# Nanobody mutations against UPF0102 protein HKN72_15605

The target was UPF0102 protein HKN72_15605, from a Gemmatimonadota bacterium.

Target sequence: MSKSPSKPADRTRPDVVPFPPHDLGAWGETTAARRLVSDGWAIVERNLCWGRREIDLVVRRGSLLAFVEVKTRSCAGFGGPEGAVTWKKRREIEAVARAYLARHPGLDLDIRFDVIAIVCDVRRRVLSYVHIEGAWRPDA

Starting nanobody, numbered sequentially along the chain: EVQLVESGGGLVQAGESLRLSCAASGSIAGAMIMGWYRQPPGKQREGVAAIYSFGLNLYAESVKGRFAISKANAKNTVYLQMNSLRPEDTAVYYCKVSLNGRRYWGQGTQVTVSS

Predicted starting complex, target first:
Amino acid sequence: MSKSPSKPADRTRPDVVPFPPHDLGAWGETTAARRLVSDGWAIVERNLCWGRREIDLVVRRGSLLAFVEVKTRSCAGFGGPEGAVTWKKRREIEAVARAYLARHPGLDLDIRFDVIAIVCDVRRRVLSYVHIEGAWRPDA
Amino acid sequence: EVQLVESGGGLVQAGESLRLSCAASGSIAGAMIMGWYRQPPGKQREGVAAIYSFGLNLYAESVKGRFAISKANAKNTVYLQMNSLRPEDTAVYYCKVSLNGRRYWGQGTQVTVSS
């Protein structure tokens, strides 16, 4: 583990080893973002908000703009490792996407709604990584 | 695969209206984006209007307030209502549909606006 290299930004504990991350969701989003970049995507937005609603990642590759929901689960956690997004959540993501596109008009952009499902162990090693391209389409 | 056929073009006087139709040979209900593009004489093709499946319509600045895009999924048809036409709107108009990761183009229909 390397020390933080820059001048202290916080006088509390400038050289303290960082606490282990407790926010599995934020770790998962960062993991997905790195994998997407390695796959040739540009990260356009992270945690894009519209009111109380948000999209985890907005990514672009050429003329394709993908709105990505990241679902992260520890193997020690409860529930199935499903990549499914509820109907209500789908509508919320669609509303945020609509607001984004109105502010960033592109008459030639294709769009897609994706899910990335990650399962990790308690040490944050990735056990499963699934990118579900086109996980749903609006107006089914 | 989907075939697109445009209709409704023609010769009109400035200030008049035309309605373009783009009929698809198959269902367009799953299309994420549909749009109209035009190629004026001697110029590059440019975007005119687009409609996204979740209810967002976008327009080129030059046509805002004059043109309206719409769709009728039951008829597998995309429309472009063109009002207050100007000579600068003279172009070949093309329909585009993006469906299942593929882009489909129509053959184009000529619109000529005389002064």

All structures and outcomes here were computed, and none was measured.

## Phe54Ile

The predicted effect of Phe54Ile on binding was strongly positive. In the binder's CDR2, Phe54 had rested against target Arg98, Leu101, Ile111, Phe113 and Pro138. Isoleucine gave up Leu101 but added Glu94 and Ala97, while binder Ser53 reached Pro138. The smaller, branched side chain may have let the loop settle against this largely hydrophobic patch. The mutation was kept.

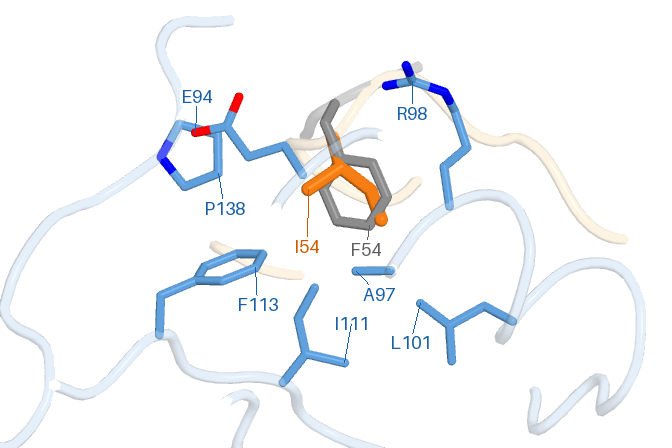
Phe54Ile near target Arg98, Ile111 and Phe113, with the old side chain gray, the new one orange and the target blue. Dashes in these pictures mark polar contacts in a single prediction; the text counts only contacts that most of the models share.

## Leu58Gln

In the computational screen, Leu58Gln was predicted to weaken binding. This CDR2 leucine lay against target Pro105. Glutamine held that contact and hydrogen-bonded to the backbone of target Leu101 and Gly106, but binder Tyr37 and Leu56 lost some packing. The new bonds probably did not repay the cost of burying a polar amide.

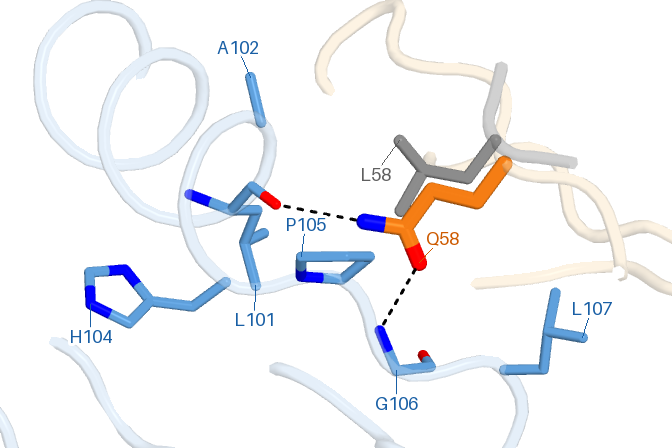
Leu58Gln beside target Leu101, Pro105 and Gly106.

## Asn100Arg

The complex bearing Asn100Arg was likely no different in stability from that of the best design so far. Asn100, in CDR3, only grazed target Arg137, and arginine found no lasting partner, so little was lost or gained.

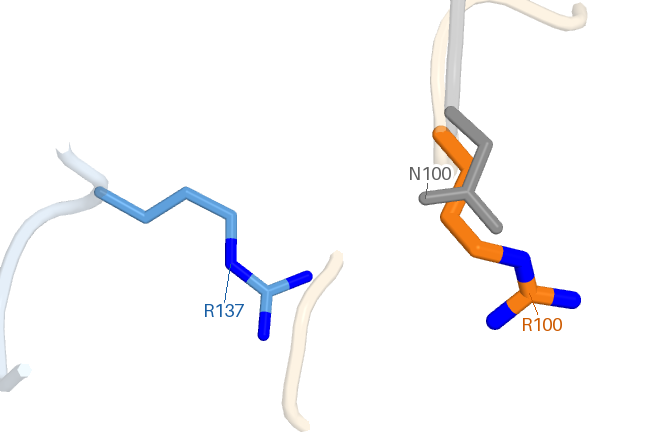
Asn100Arg near target Arg137.

## Ala29Ser

Between the best design so far and the Ala29Ser candidate, neither was predicted to bind better. This CDR1 position brushed the target's C-terminus, at Ala140 before and Asp139 after. It was probably too peripheral for a hydroxyl to matter.

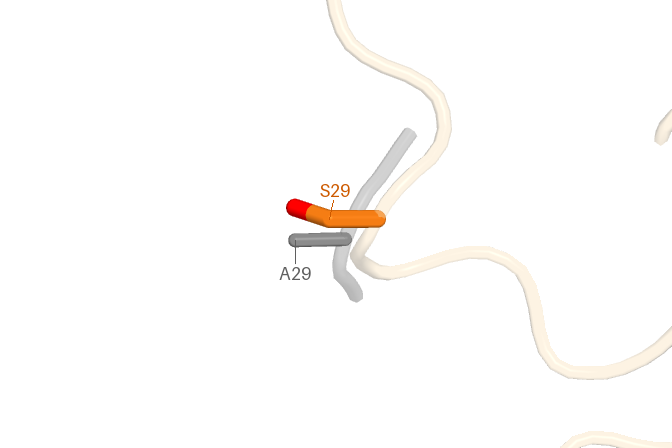
Ala29Ser, with no target residue close enough to be drawn.

## Ser53Trp

Relative to the best design so far, Ser53Trp strengthened the modelled association. From CDR2, serine had reached only target Pro138, whereas tryptophan also covered Leu101, Ile111 and Phe113. Binder Ile33 gained packing on target Leu109 and Ile111, although binder Tyr52 lost its contacts with both. The indole seemed to fill hydrophobic space that serine could not. Trp53 was carried forward with Ile54.

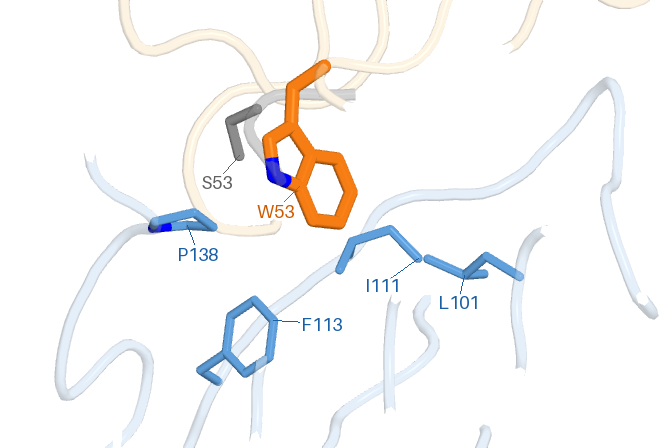
Ser53Trp against target Leu101, Ile111, Phe113 and Pro138.

## Ile54Ala

Ile54Ala had a negative effect on predicted binding. With Trp53 in place, Ile54 packed only on target Arg98. Alanine kept that contact and added a backbone hydrogen bond, but binder Trp53 lost target Ile111, and binder Tyr37 lost Asp108. Some bulk here may have helped to seat the neighbouring tryptophan.

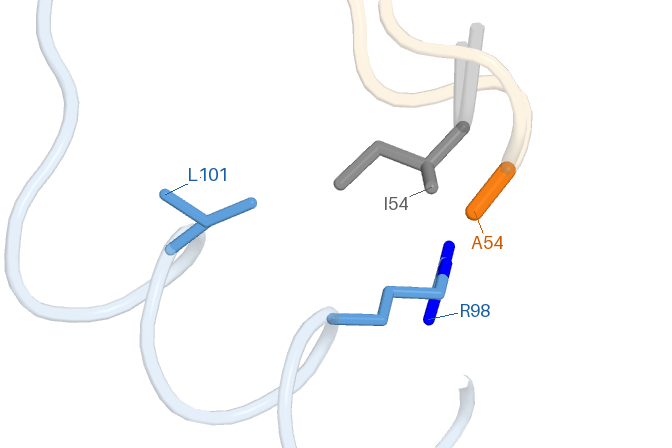
Ile54Ala beside target Arg98 and Leu101.

## Lys96Gln

The screen predicted weaker binding for Lys96Gln. At the base of CDR3, Lys96 formed a salt bridge with target Asp110 and a hydrogen bond to the Leu109 backbone. Glutamine made neither and scarcely reached Asp110, which suggested that this acidic site needed a long, positive side chain.

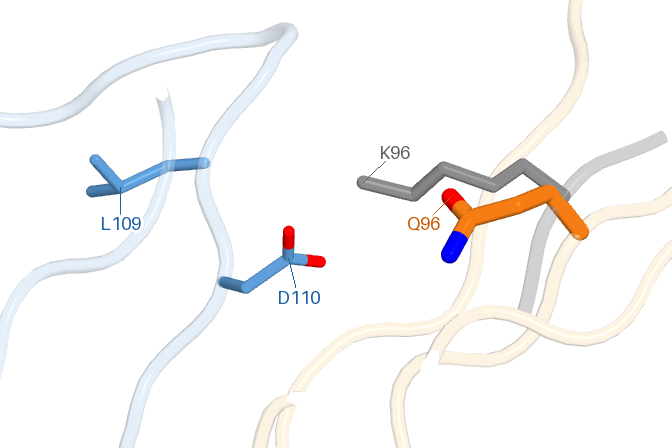
Lys96Gln near target Leu109 and Asp110.

## Leu99Pro

With Leu99Pro, the complex was likely about as tight as before. Both residues made only glancing contact with target Arg137, and CDR3 apparently tolerated proline's backbone constraint.

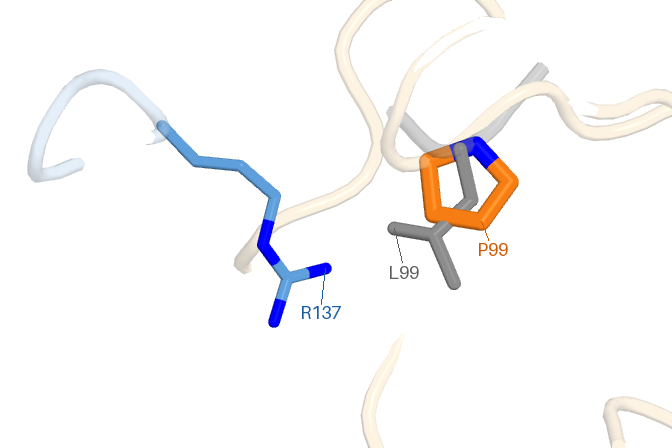
Leu99Pro near target Arg137.

## Asn100Arg in the Trp53 background

Of the best design so far and this Asn100Arg candidate, the former was the better predicted binder. Asn100 now packed on target Arg137, so arginine brought two positive charges together. Binder Gly101 also lost its backbone-to-backbone hydrogen bond with target Ile111. A mutation that had been harmless earlier probably became costly because the loop now lay closer to the target.

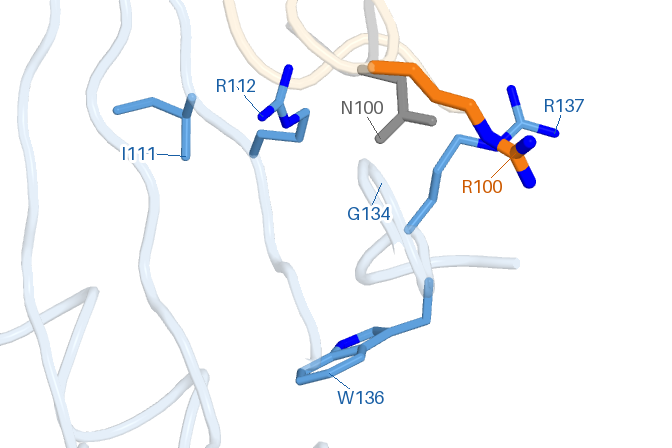
Asn100Arg near target Ile111, Arg112, Trp136 and Arg137.

## Tyr52Leu

Compared with the best design so far, Tyr52Leu greatly weakened the computed association. The CDR2 tyrosine packed on target Leu101 and hydrogen-bonded to the Gly106 backbone. Leucine preserved only the packing, and binder Tyr37 lost its hydrogen bond to target Asp108. Hydrophobic contact alone did not seem sufficient.

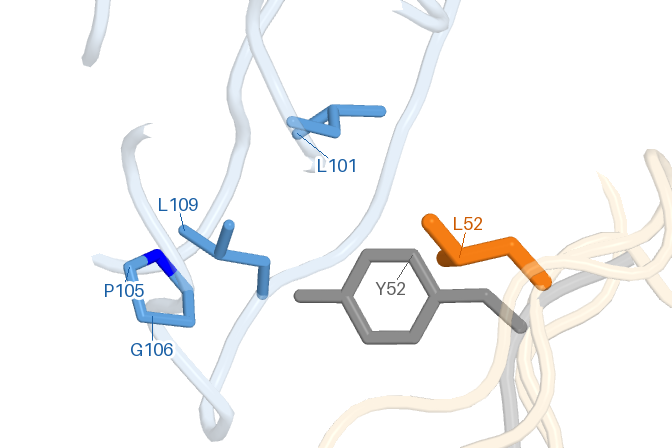
Tyr52Leu beside target Leu101 and Gly106.

## Ser98Lys

The effect of Ser98Lys on modelled binding was strongly negative. This CDR3 serine hydrogen-bonded to target Asp110. Lysine made a salt bridge instead, but the binder shifted, with its Met32 leaving target Ile111 and Phe113 and its Ile33 leaving Leu109. The charge was complementary, but the side chain was probably too long for the original pose.

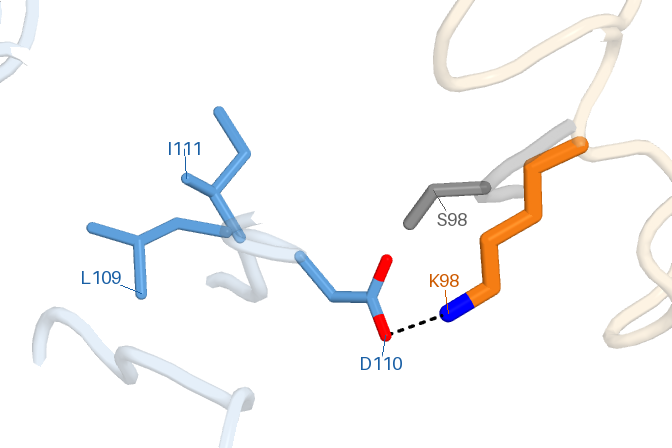
Ser98Lys next to target Leu109, Asp110 and Ile111.

## Ile33Val

Ile33Val was predicted to leave binding essentially unchanged. In CDR1, isoleucine touched target Leu109 and Ile111, and the shorter valine only Ile111. Binder Tyr52 gained packing on Ile111, perhaps making up the difference.

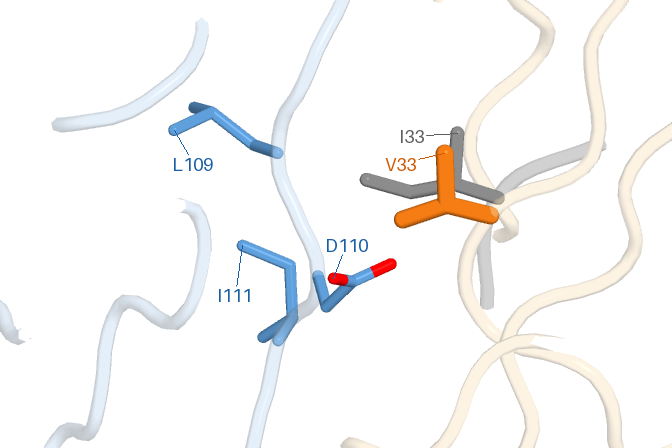
Ile33Val against target Leu109 and Ile111.

## Lys96Asn

The complex bearing Lys96Asn was likely looser than that of the best design so far. Asparagine made no steady contact, forfeiting the salt bridge to target Asp110 and the hydrogen bond to the Leu109 backbone. Binder Arg103 took over the latter, apparently without compensating. As with glutamine, a neutral amide was a poor substitute for lysine.

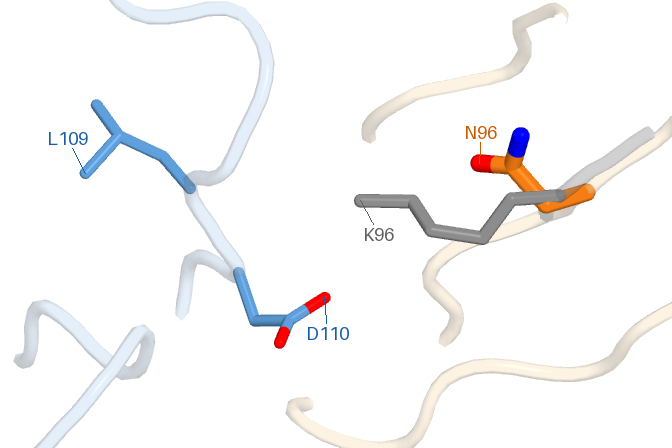
Lys96Asn near target Leu109 and Asp110.

## Tyr52His

Set against the Tyr52His candidate, the best design so far was by far the better predicted binder. Histidine still packed on target Leu101 but hydrogen-bonded to the backbone of Leu109 instead of Gly106, and binder Met32 lost target Phe113. Leucine had also missed Gly106, so tyrosine's reach and hydroxyl were probably what counted.

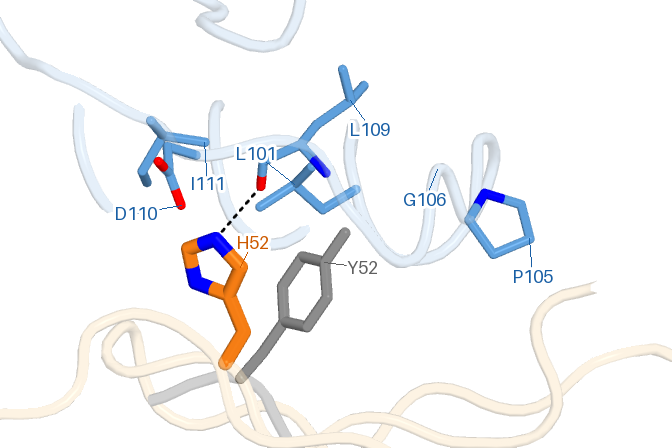
Tyr52His among target Leu101, Gly106 and Leu109.

## Leu58Trp

Relative to the best design so far, Leu58Trp sharply weakened the predicted association. Leucine by now lay along target Pro105, Gly106 and Leu107. Tryptophan lost Gly106, and binder Tyr37 no longer packed on target Asp108. Together with the glutamine result, this suggested that the target loop preferred a nonpolar partner of moderate size.

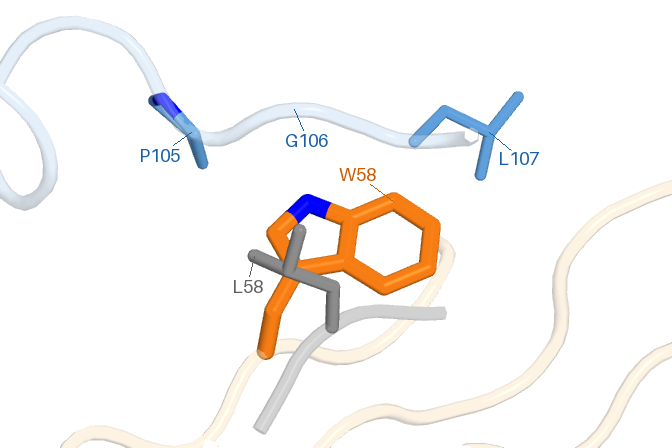
Leu58Trp against target Pro105, Gly106 and Leu107.

## Ala50Pro

The computed effect of Ala50Pro on binding was neutral. At the start of CDR2, both residues packed on target Leu107. The binder's framework Tyr37 lost its hydrogen bond to the Leu107 backbone, and the contacts did not explain why this cost so little.

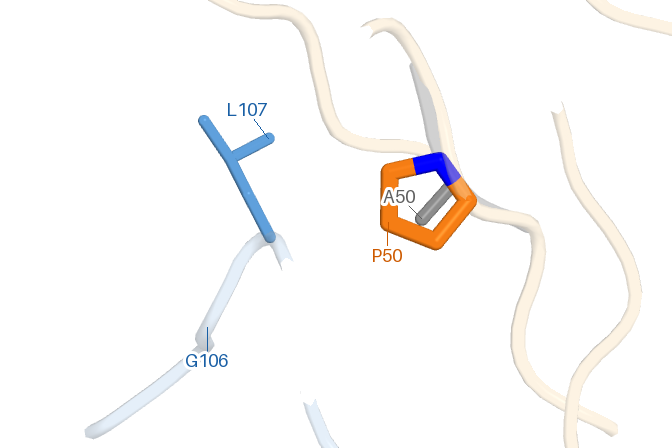
Ala50Pro beside target Gly106 and Leu107.

## Arg103Trp

In the screen, Arg103Trp was predicted to weaken binding severely. This CDR3 arginine formed salt bridges with target Asp108 and Asp110 and a hydrogen bond to Ser63. The tryptophan candidate could not be placed reliably on the target, so its contacts were uncertain. Losing the positive charge between those aspartates was a plausible cause.

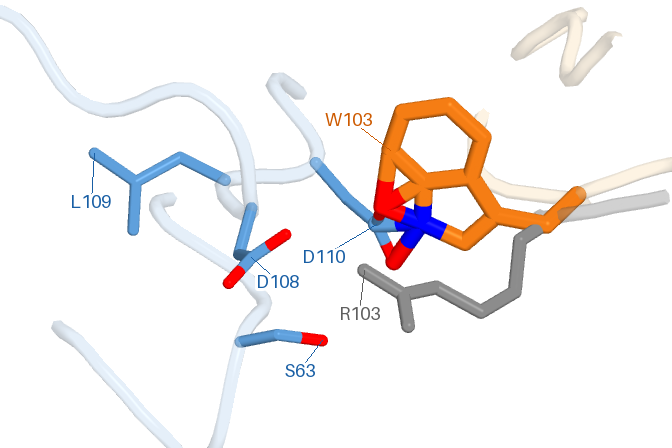
Arg103Trp near target Ser63, Asp108 and Asp110.

## Ile54Phe

With Ile54Phe, the complex was likely tighter than that of the best design so far. Isoleucine touched only target Arg98, while phenylalanine also reached Leu101. This reversed the preference seen beside Ser53. Trp53 had taken over the patch around target Ile111 and Phe113, probably leaving position 54 against the target helix, where a larger side chain covered more surface. The mutation was kept.

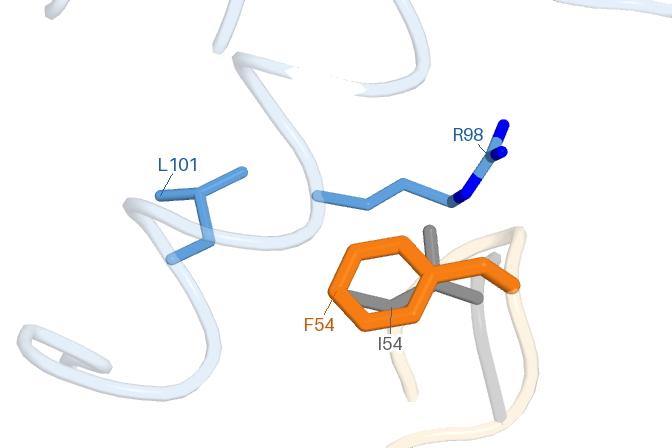
Ile54Phe against target Arg98 and Leu101.

## What the target wanted from a binder

The Ile54Phe candidate was the best overall, with a confidently modelled interface and far stronger predicted binding than the start. With Phe54 restored, its only net mutation was Ser53Trp.

Final sequence: EVQLVESGGGLVQAGESLRLSCAASGSIAGAMIMGWYRQPPGKQREGVAAIYWFGLNLYAESVKGRFAISKANAKNTVYLQMNSLRPEDTAVYYCKVSLNGRRYWGQGTQVTVSS

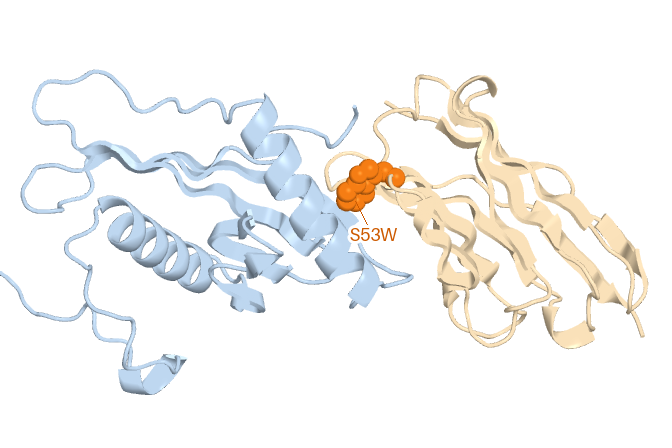
The final complex, with the target pale blue, the binder pale orange and the changed side chain, Trp53, as orange spheres.

The predictions favored a large aromatic residue at binder position 53, covering target Leu101, Ile111, Phe113 and Pro138, with binder Met32 and Ile33 packing alongside. Position 54 depended on that neighbour: isoleucine did better than phenylalanine beside serine, but beside tryptophan, phenylalanine led and alanine fell short. Along the target's Pro105 to Leu107 loop, the models preferred binder Tyr52 for its hydrogen bond to Gly106, and Leu58 over a polar or bulkier residue.

At target Asp108 and Asp110, they favored long, positive side chains at binder positions 96 and 103 and a small hydrogen-bonding one at 98. Binder Tyr37 and the Gly101 backbone added hydrogen bonds, though neither residue was mutated. The predictions argued against removing either positive charge, crowding position 98 with lysine, or placing arginine at 100 once it lay against target Arg137. Positions 29, 33, 50 and 99 tolerated the mutations tried, without predicted gain.